# Substitutions in a nanobody against the late promoter transcription accessory protein

The target is the late promoter transcription accessory protein, and the chain used here may represent only part of it. The site is a largely helical surface that combines hydrophobic side chains with several acidic ones.

Target sequence: MEPNKELEKAIASKFLTPSRFALEIEKIVAEEKINYIDAICHYCELNELDVESVTKLVSKPLKEKLKWDATRLNFMKATSKAKLPL

Starting nanobody (VHH) sequence: QVQLQESGGGLVQPGGSLRLSCAASGFFIYPSIESWVRQAPGEGREWVSRINPRSGSTYYADSVKGRFTIARDNVKNTLYLLMDSLKSDDTAVYYCARELYFGGLGIRVAYWGQGTQVTVSS

The two are predicted to dock like this:
């Protein structure tokens, strides 16, 4: 990683708010033309964040978009009858 | 967009070995749980093995214990299934699955690969 990128990332994470996070996610959705689940994963990968670490930044409107996209993704998968101890 | 792709399947004789790989393309997702699931001809899907990448905890179906090993390369974000002492009953399409949990939001998503055929025949 370039030296200045590490500093820029530290500053950005320090000032990240739910409003800024929502804007960043909407930007990724629009630019990459992907769903909101994949957009959050993309954001986390680019910023070297764990997806669990950004859940506190998810506003109610963004959460509803995530729930809708998760439902569609899961509905499109074949139902498994395999037994899993979980 | 995220795509999972299995590889390493093929035709082997009973007692043979194979190594299956599962690579992600597109966005690099750090999963909550990774699994191998198989589907034999005319059968439902069977969970073969799973791993929690954070804890390292593993699970194996009784039918494969001692013969199969699940492993993960965290640097490459690649999942493996090392299959030894293969039997005809192991013939199936093998799928990798990657599950992502947003625990604080109560949201769960699963991504599935396209599958790779394993055929064990004399």
């Amino acid at each position: 990683m370039e030296p200045n990128k590490e500093l820029e990332k530290a500053i950005a994470s320090k000032f990240l708010t739910p409003s800024r996070f929502a804007l960043e996610i909407e930007k990724i959705v629009a630019e990459e033309k992907i769903n909101y689940i994949d957009a959050i994963c993309h954001y986390c990968e680019l910023n070297e964040l764990d997806v669990e670490s950004v859940t506190k930044l998810v506003s109610k409107p963004l959460k509803e978009k995530l729930k809708w996209d998760a439902t569609r993704l899961n509905f499109m998968k074949a139902t498994s009858k395999a037994k899993l101890p979980l | 967009q995220v795509q999972l792709q299995e590889s390493g399947g093929g035709l082997v004789q009973p007692g043979g070995s194979l190594r299956l790989s599962c690579a992600a393309s597109g966005f690099f997702i750090y999963p909550s749980i990774e699994s191998w699931v198989r589907q034999a001809p005319g059968e439902g899907r069977e969970w073969v093995s799973r791993i929690n990448p954070r804890s390292g905890s593993t699970y194996y179906a009784d039918s494969v214990k001692g013969r199969f090993t699940i492993a993960r390369d965290n640097v490459k974000n690649t999942l493996y299934l090392l299959m030894d002492s293969l039997k005809s009953d192991d013939t199936a399409v093998y799928y990798c699955a990657r599950e992502l949990y947003f625990g604080g939001l109560g949201i769960r998503v699963a991504y599935w690969g396209q599958g790779t055929q394993v055929t064990v025949s004399s």

Numbering is sequential along each chain and follows no antibody scheme. All structures and outcomes come from computational prediction, and none has been confirmed by experiment.

At the outset, the binder's CDR1 lies along target Asp38, Cys41, His42 and Glu45, and CDR2 forms a salt bridge with target Asp50. CDR3 covers target Ile37 and a surface extending from Glu52 to Asn74. Each trial modifies the running best, initially the starting design.

## Trial 1: F28R

Binder Phe28, in CDR1, rests against target Glu45 and hydrogen-bonds to it through the backbone. Under F28R, predicted binding is essentially unaffected, and the substitution is not kept. Arginine preserves both contacts but forms no salt bridge, while binder Arg50 gains a hydrogen bond to the backbone of target Pro85. The ring at position 28 appears dispensable.

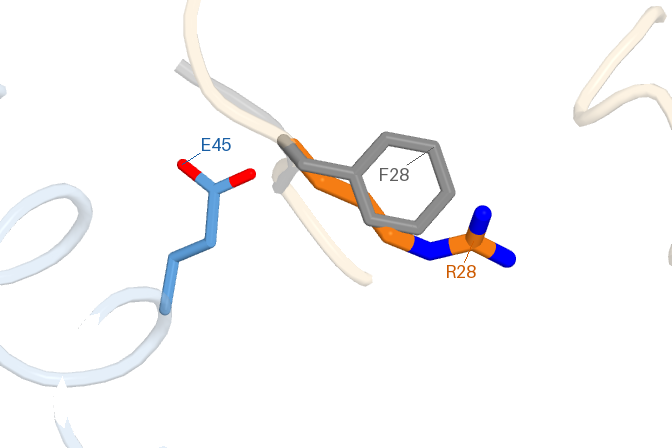
F28R beside target Glu45, with the old side chain in gray, the new one in orange and the target in blue. Dashes in these pictures mark polar contacts in a single prediction; the text goes by what most predictions agree on, which may be fewer bonds.

## Trial 2: I107H/A110E

In CDR3, binder Ile107 lies against target Leu66 and Lys67, and the backbone of binder Ala110 bonds to target Asn74. Computed binding strength for I107H/A110E is far lower than for the running best, which stands. No reliable pose emerges. Polar groups may be poorly tolerated on this hydrophobic surface, although the two effects cannot be separated.

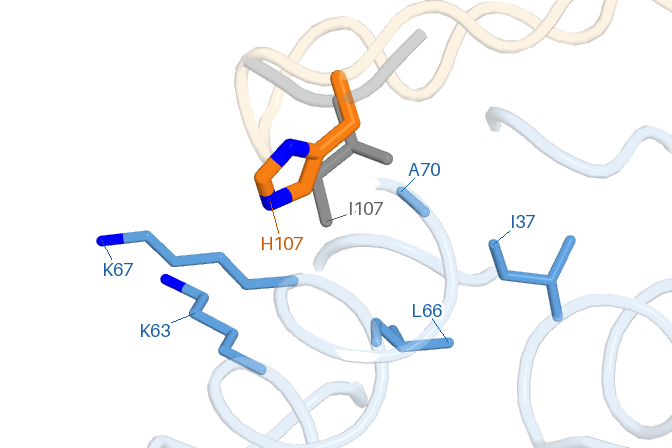
I107H among target Ile37, Lys63, Leu66, Lys67 and Ala70.

## Trial 3: R50I/R108L

Binder Arg50, in CDR2, has no persistent target contact, whereas Arg108, in CDR3, makes a backbone hydrogen bond to target Asn74. Swapping in R50I/R108L is expected to leave a weaker binder, and the pair is dropped. The binder cannot be placed with confidence, and the original contacts do not explain the loss.

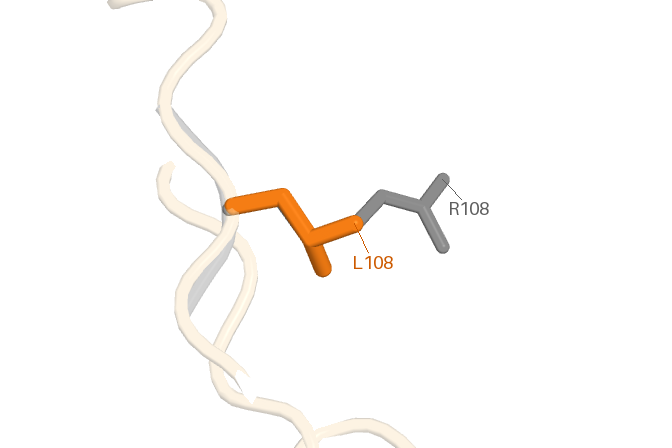
R108L, with no target residue near enough to be drawn.

## Trial 4: F102H

Binder Phe102, in CDR3, sits against target Ile37. Under F102H, modelled binding is far worse, so phenylalanine stays. The variant has no dependable pose. Histidine is also aromatic but is smaller and more polar, which suggests that this spot needs a substantial nonpolar surface.

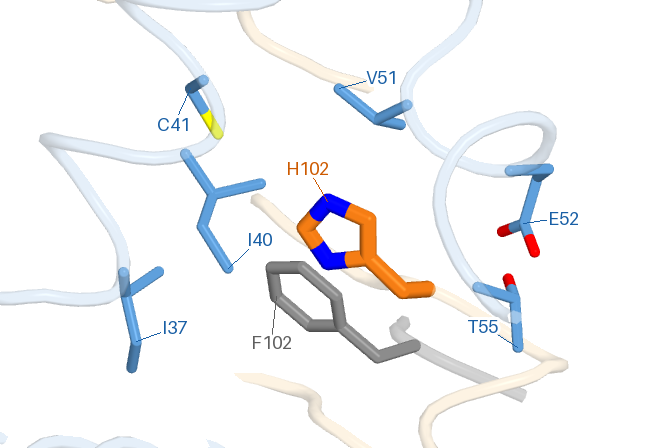
F102H with target Ile37, Ile40, Cys41, Val51, Glu52 and Thr55.

## Trial 5: I29L/Y59A

Binder Ile29, in CDR1, touches target Cys41, while binder Tyr59, in CDR2, has no stable partner. Predicted binding strength for I29L/Y59A is about level with the running best, which is retained. Neither new residue holds a contact, and binder Phe27 leaves target Asp38. Binder Leu100 now meets target Cys41, possibly compensating.

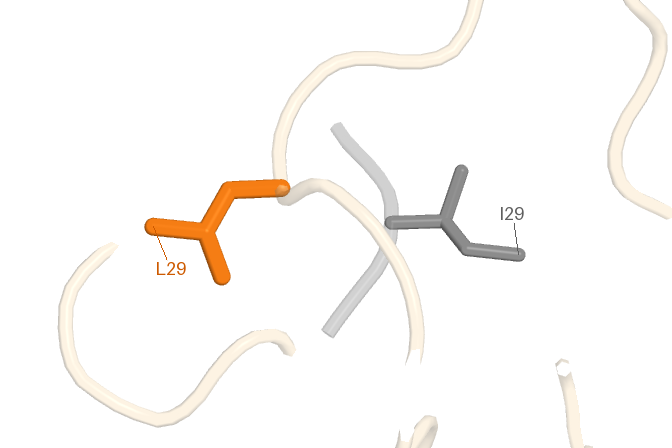
I29L, with the old binder laid onto the new pose and no target residue close enough to show.

## Trial 6: F27S/F28K

In CDR1, binder Phe27 covers target Asp38 and His42, and its neighbour Phe28 contacts target Glu45. Swapping in F27S/F28K is predicted to leave an equally good binder, and the pair is not adopted. Ser27 only grazes target Cys41 and Glu45, Lys28 keeps its predecessor's contacts, and binder Ile29 reaches target Val51. Neither ring seems essential.

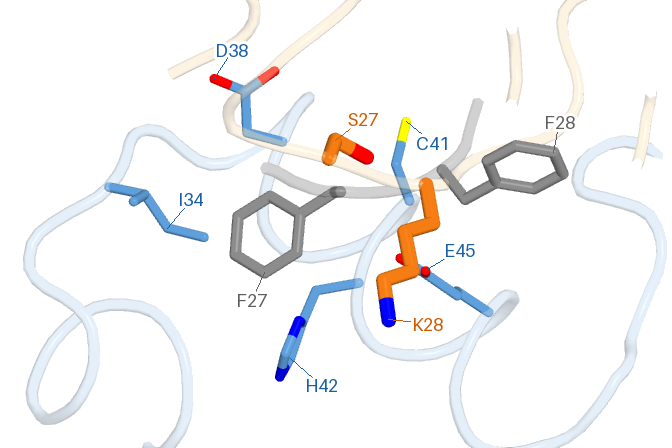
F27S/F28K with target Ile34, Asp38, Cys41, His42 and Glu45.

## Trial 7: S32P/G103E

Binder Ser32, in CDR1, makes no lasting contact, and Gly103, in CDR3, bonds through its backbone to target Glu52. Under S32P/G103E, computed binding is about the same, and the running best stands. Pro32 remains unengaged, while binder Phe28 loses its bond to target Glu45 and binder Ile29 leaves target Cys41. Glu103 keeps the main-chain bond, which may be why an acid is tolerated beside another acid.

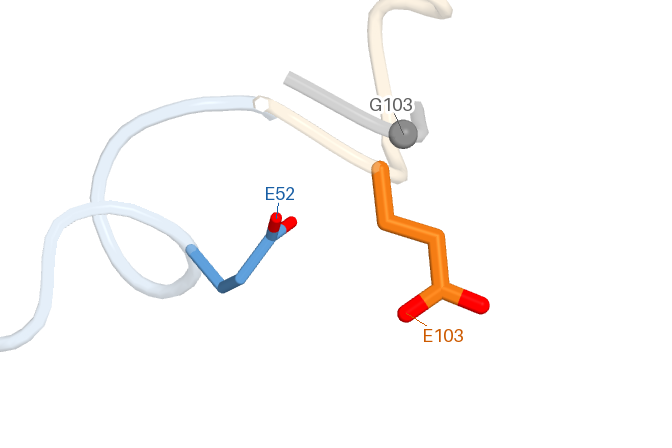
G103E beside target Glu52.

## Trial 8: I107D

Binder Ile107 adjoins target Leu66 and Lys67. Modelled binding strength for I107D is far lower than for the running best, so isoleucine remains. No trustworthy pose is found. Burying a carboxylate against leucine and the aliphatic part of lysine is probably costly, a reading consistent with the histidine variant of trial 2.

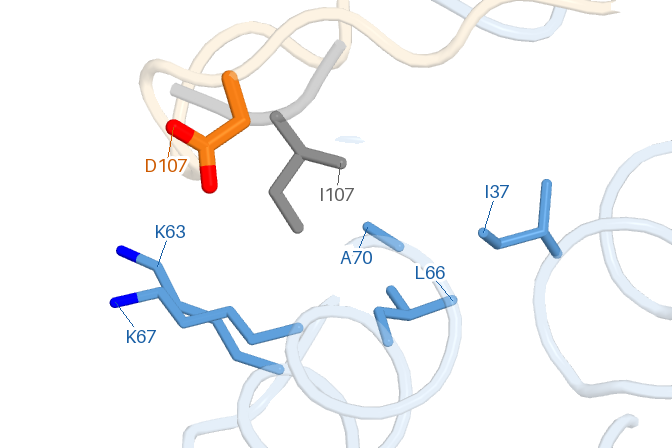
I107D among target Ile37, Lys63, Leu66, Lys67 and Ala70.

## Trial 9: P31F/S32Y

Neither Pro31 nor Ser32 in the binder's CDR1 engages the target steadily. Swapping in P31F/S32Y is expected to give a stronger binder, and the variant becomes the running best. Phe31 settles against target Cys41, Cys44, Glu45, Asp50 and Val51, and Tyr32 hydrogen-bonds to target Asp38. The backbone bond to target Glu45 passes from binder Phe28 to Tyr30, and binder Phe27 trades target Asp38 for Glu32. The larger side chains plausibly reach unused surface, but their separate shares are unresolved here.

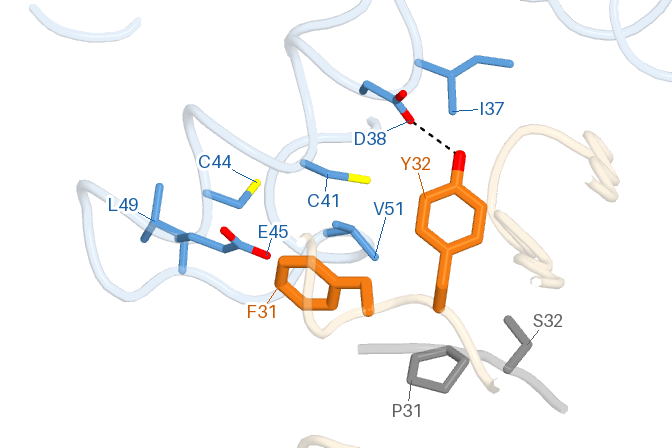
P31F/S32Y with target Ile37, Asp38, Cys41, Cys44, Glu45, Leu49 and Val51.

## Trial 10: Y111W

Binder Tyr111, in CDR3, hydrogen-bonds to target Asn35 and Asp38 and leans on Asp38 and Leu73. Under Y111W, predicted binding is worse, and tyrosine is retained. Tryptophan touches target Ile37 and Leu73 but makes neither hydrogen bond, and binder Tyr30 releases target Glu45. Extra bulk apparently cannot replace the tyrosine hydroxyl.

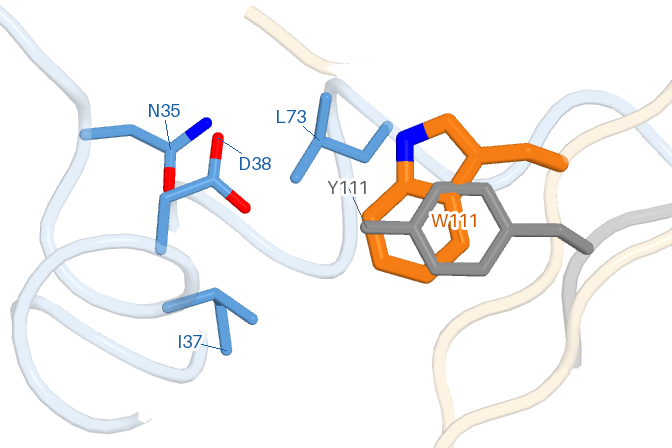
Y111W with target Asn35, Ile37, Asp38 and Leu73.

## Trial 11: F28K/V109S

Binder Phe28 now only brushes target Glu45, while Val109, in CDR3, nestles among target Ile37, Ala70 and Leu73. Computed binding strength for F28K/V109S is far lower than for the running best, and the pair is discarded. In a shifted pose, Lys28 bonds through its backbone to target Glu45, Ser109 loses target Leu73, and binder Phe27 sheds contacts. Since F28K is tolerated in trial 6, albeit in another background, a hydroxyl in hydrophobic surroundings is the likelier cause.

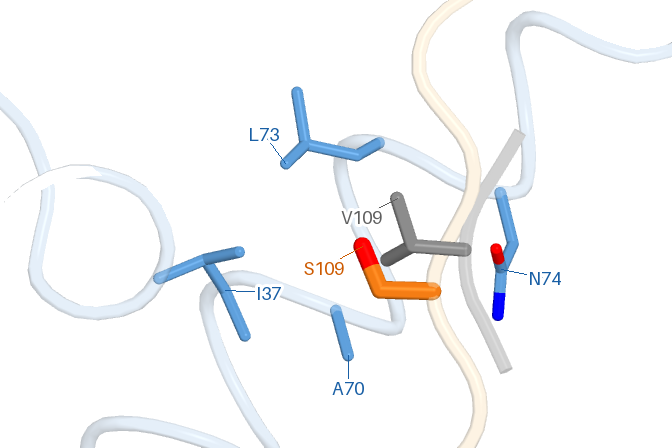
V109S with target Ile37, Ala70, Leu73 and Asn74.

## Trial 12: Y30R/G104L

Binder Tyr30, in CDR1, lies against target Glu45 and bonds to it through the backbone; binder Gly104, in CDR3, bonds similarly to target Glu52. Swapping in Y30R/G104L is predicted to leave a weaker binder, so neither is kept. Arg30 adds a salt bridge with target Glu45 and a hydrogen bond to the backbone of target Leu49. Leu104 exchanges its bond for contact with target Thr55. Leucine's bulk or the missing tyrosine ring may outweigh the new polar contacts.

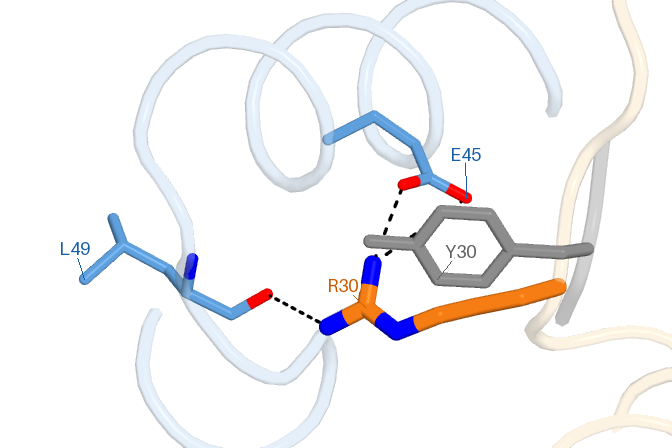
Y30R with target Glu45 and Leu49.

## Trial 13: F28R/R108H

Binder Phe28 skims target Glu45, and binder Arg108 lightly touches target Ala70 and Asn74. Under F28R/R108H, modelled binding is worse, and the running best is unchanged. The pose moves, Arg28 stays marginal, His108 holds no contact, and binder Phe27 leaves target Glu32, Ile34 and His42. The neutrality of F28R in trial 1 points tentatively to histidine, although CDR1 has since changed.

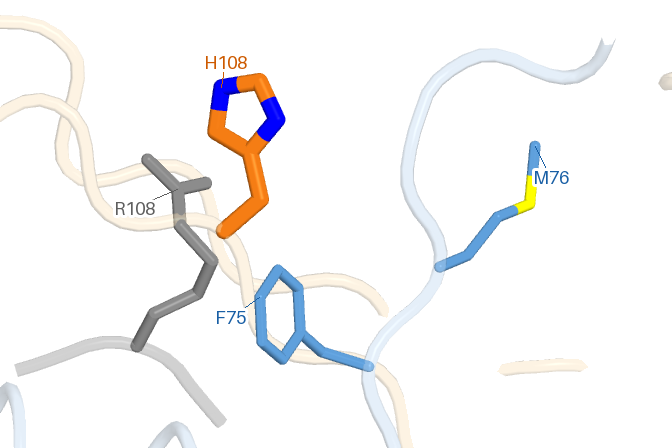
R108H with target Phe75 and Met76, the old binder laid onto the new pose.

## Trial 14: I29S

Binder Ile29 now rests on target Asp38 and Cys41. Predicted binding strength for I29S is higher than for the running best, and the substitution is carried forward. Serine keeps the contact with target Cys41 and adds a hydrogen bond to Glu45, while binder Phe27 returns from target Glu32 to Asp38. A small hydrogen-bond donor probably suits this acidic stretch better than isoleucine or leucine.

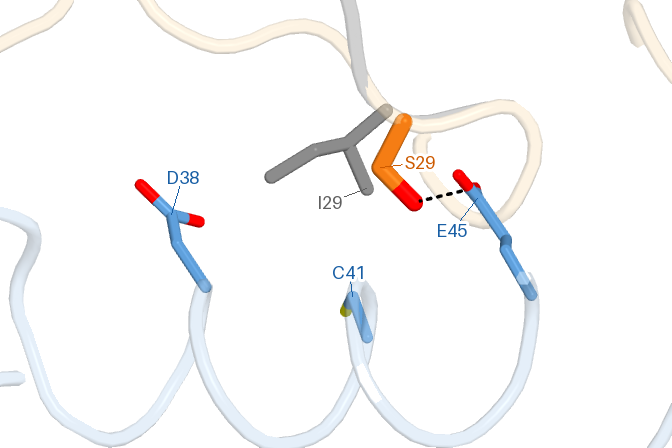
I29S with target Asp38, Cys41 and Glu45.

## Trial 15: F31Y/Y111K

Binder Phe31 occupies the patch around target Cys44 and Val51, and binder Tyr111 bonds to target Asn35 and Asp38 while touching Leu73. Swapping in F31Y/Y111K is expected to leave a far weaker binder, and the pair is rejected. Tyr31 retains most of the packing and bonds to the backbone of target Leu49. Lys111 makes only a salt bridge with target Asp38. As in trial 10, losing Tyr111 is a plausible cause, though the hydroxyl at position 31 may contribute.

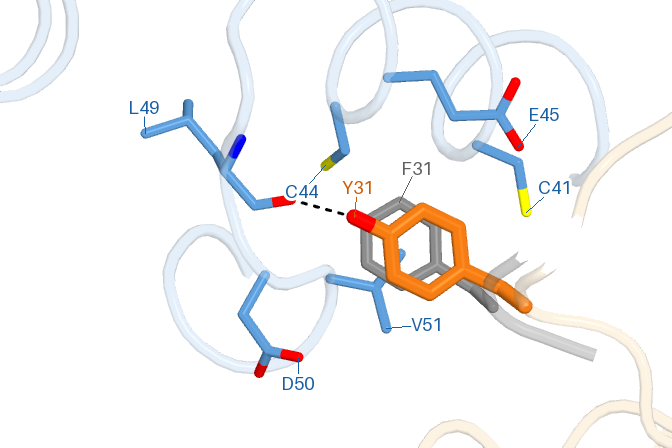
F31Y with target Cys41, Cys44, Glu45, Leu49, Asp50 and Val51.

## Trial 16: F27K

Binder Phe27 spans target Ile34, Asp38, Cys41 and His42. Under F27K, computed binding is essentially unaffected, and phenylalanine stays. Lysine finds no lasting partner, the pose shifts, and binder framework residue Trp112 leaves target Lys77. Together with trial 6, this suggests that the ring contributes little despite its broad contact.

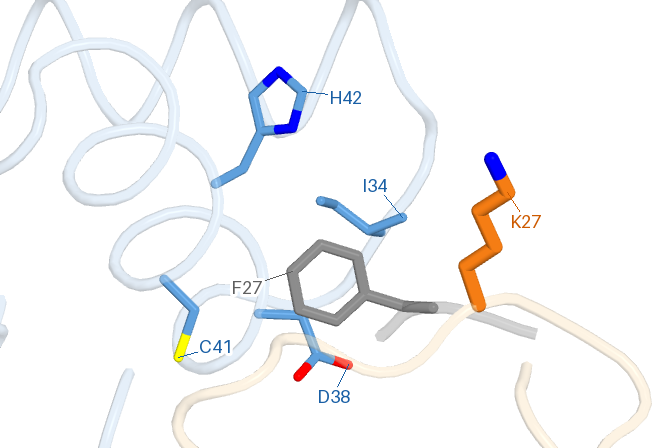
F27K with target Ile34, Asp38, Cys41 and His42.

## Trial 17: Y32T

Binder Tyr32 hydrogen-bonds to target Asp38. Modelled binding strength for Y32T is lower than for the running best, so tyrosine is kept. Threonine makes no stable contact, and in the altered pose binder Ser29 and Phe31 both leave target Cys41. Tyrosine's reach probably helps hold CDR1 in place, supporting a role for this half of the trial 9 pair.

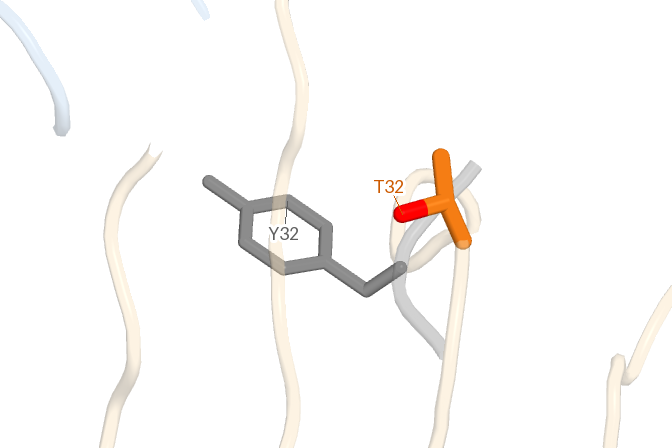
Y32T, with the old binder laid onto the new pose and no target residue within drawing distance.

## Trial 18: G104A

Binder Gly104 makes a backbone hydrogen bond to target Glu52. Swapping in G104A is predicted to leave an equally good binder, and glycine remains. Alanine exchanges that bond for contact with target Thr55, and binder Leu105 loses its backbone bond to target Lys63. New packing, including binder Phe102 against target Ile40, may compensate. Losing the Glu52 bond is thus unlikely to explain trial 12 by itself.

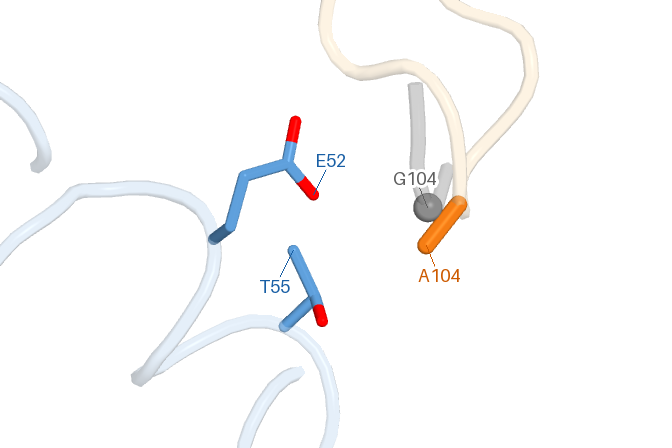
G104A with target Glu52 and Thr55.

## Trial 19: R108Y/V109A

Binder Arg108 bonds through its backbone to target Asn74, and binder Val109 contacts target Ile37, Ala70 and Leu73. Under R108Y/V109A, predicted binding is better, and both substitutions are adopted. Tyr108 only grazes target Ala70 and Asn74, while Ala109 keeps target Ile37 and Ala70. The pose shifts, bringing binder Phe102, Ile107 and Arg50 against target Ile40, Lys63 and Pro85, respectively. A smaller, still nonpolar residue at 109 may let CDR3 settle differently, but neither substitution is tested alone.

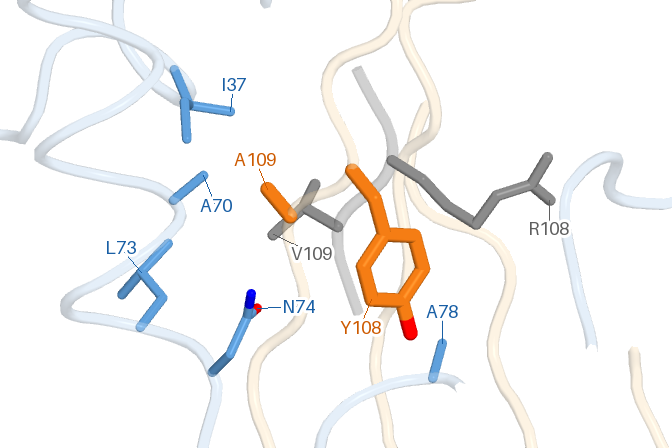
R108Y/V109A with target Ile37, Ala70, Leu73, Asn74 and Ala78.

## The resulting design and the target's preferences

The best design overall carries I29S/P31F/S32Y/R108Y/V109A. It is predicted to bind far better than the starting design, with a confidently modelled interface.

Final sequence: QVQLQESGGGLVQPGGSLRLSCAASGFFSYFYIESWVRQAPGEGREWVSRINPRSGSTYYADSVKGRFTIARDNVKNTLYLLMDSLKSDDTAVYYCARELYFGGLGIYAAYWGQGTQVTVSS

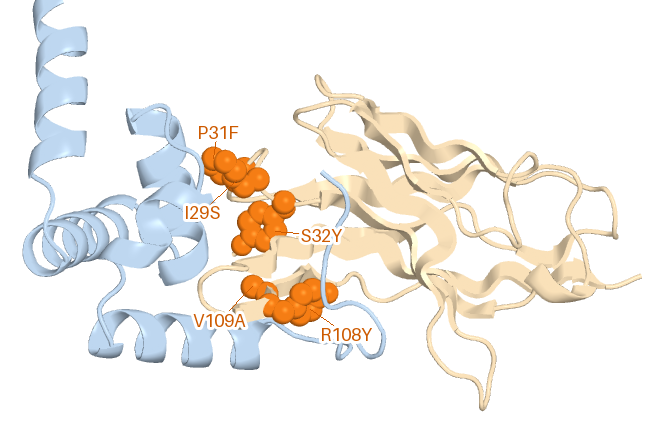
The whole final complex, with the target in pale blue, the binder in pale orange and side chains that differ from the start as orange spheres.

The predictions favor a hydrophobic CDR3, with binder Phe102 against target Ile37, Ile40 and Val51, and binder Ile107 against target Lys63, Leu66 and Lys67. They also favor a small nonpolar residue at binder position 109 and tyrosine at 111, which bonds to target Asn35 and Asp38. In CDR1, they favor serine at 29 for target Glu45 and tyrosine at 32 for target Asp38, accompanied by phenylalanine at 31 over target Cys41, Cys44 and Val51.

Binder positions 27 and 28 appear permissive, and 104 accepts alanine. The predictions disfavor polar or charged residues at 102 and 107, and probably at 109, as well as shortening Tyr32 or replacing Tyr111. Although the site is acidic, the variants that gain salt bridges at binder positions 30 and 111 are both predicted to bind less well, each alongside a second substitution. Well-placed hydroxyls and nonpolar packing have better support than added positive charge.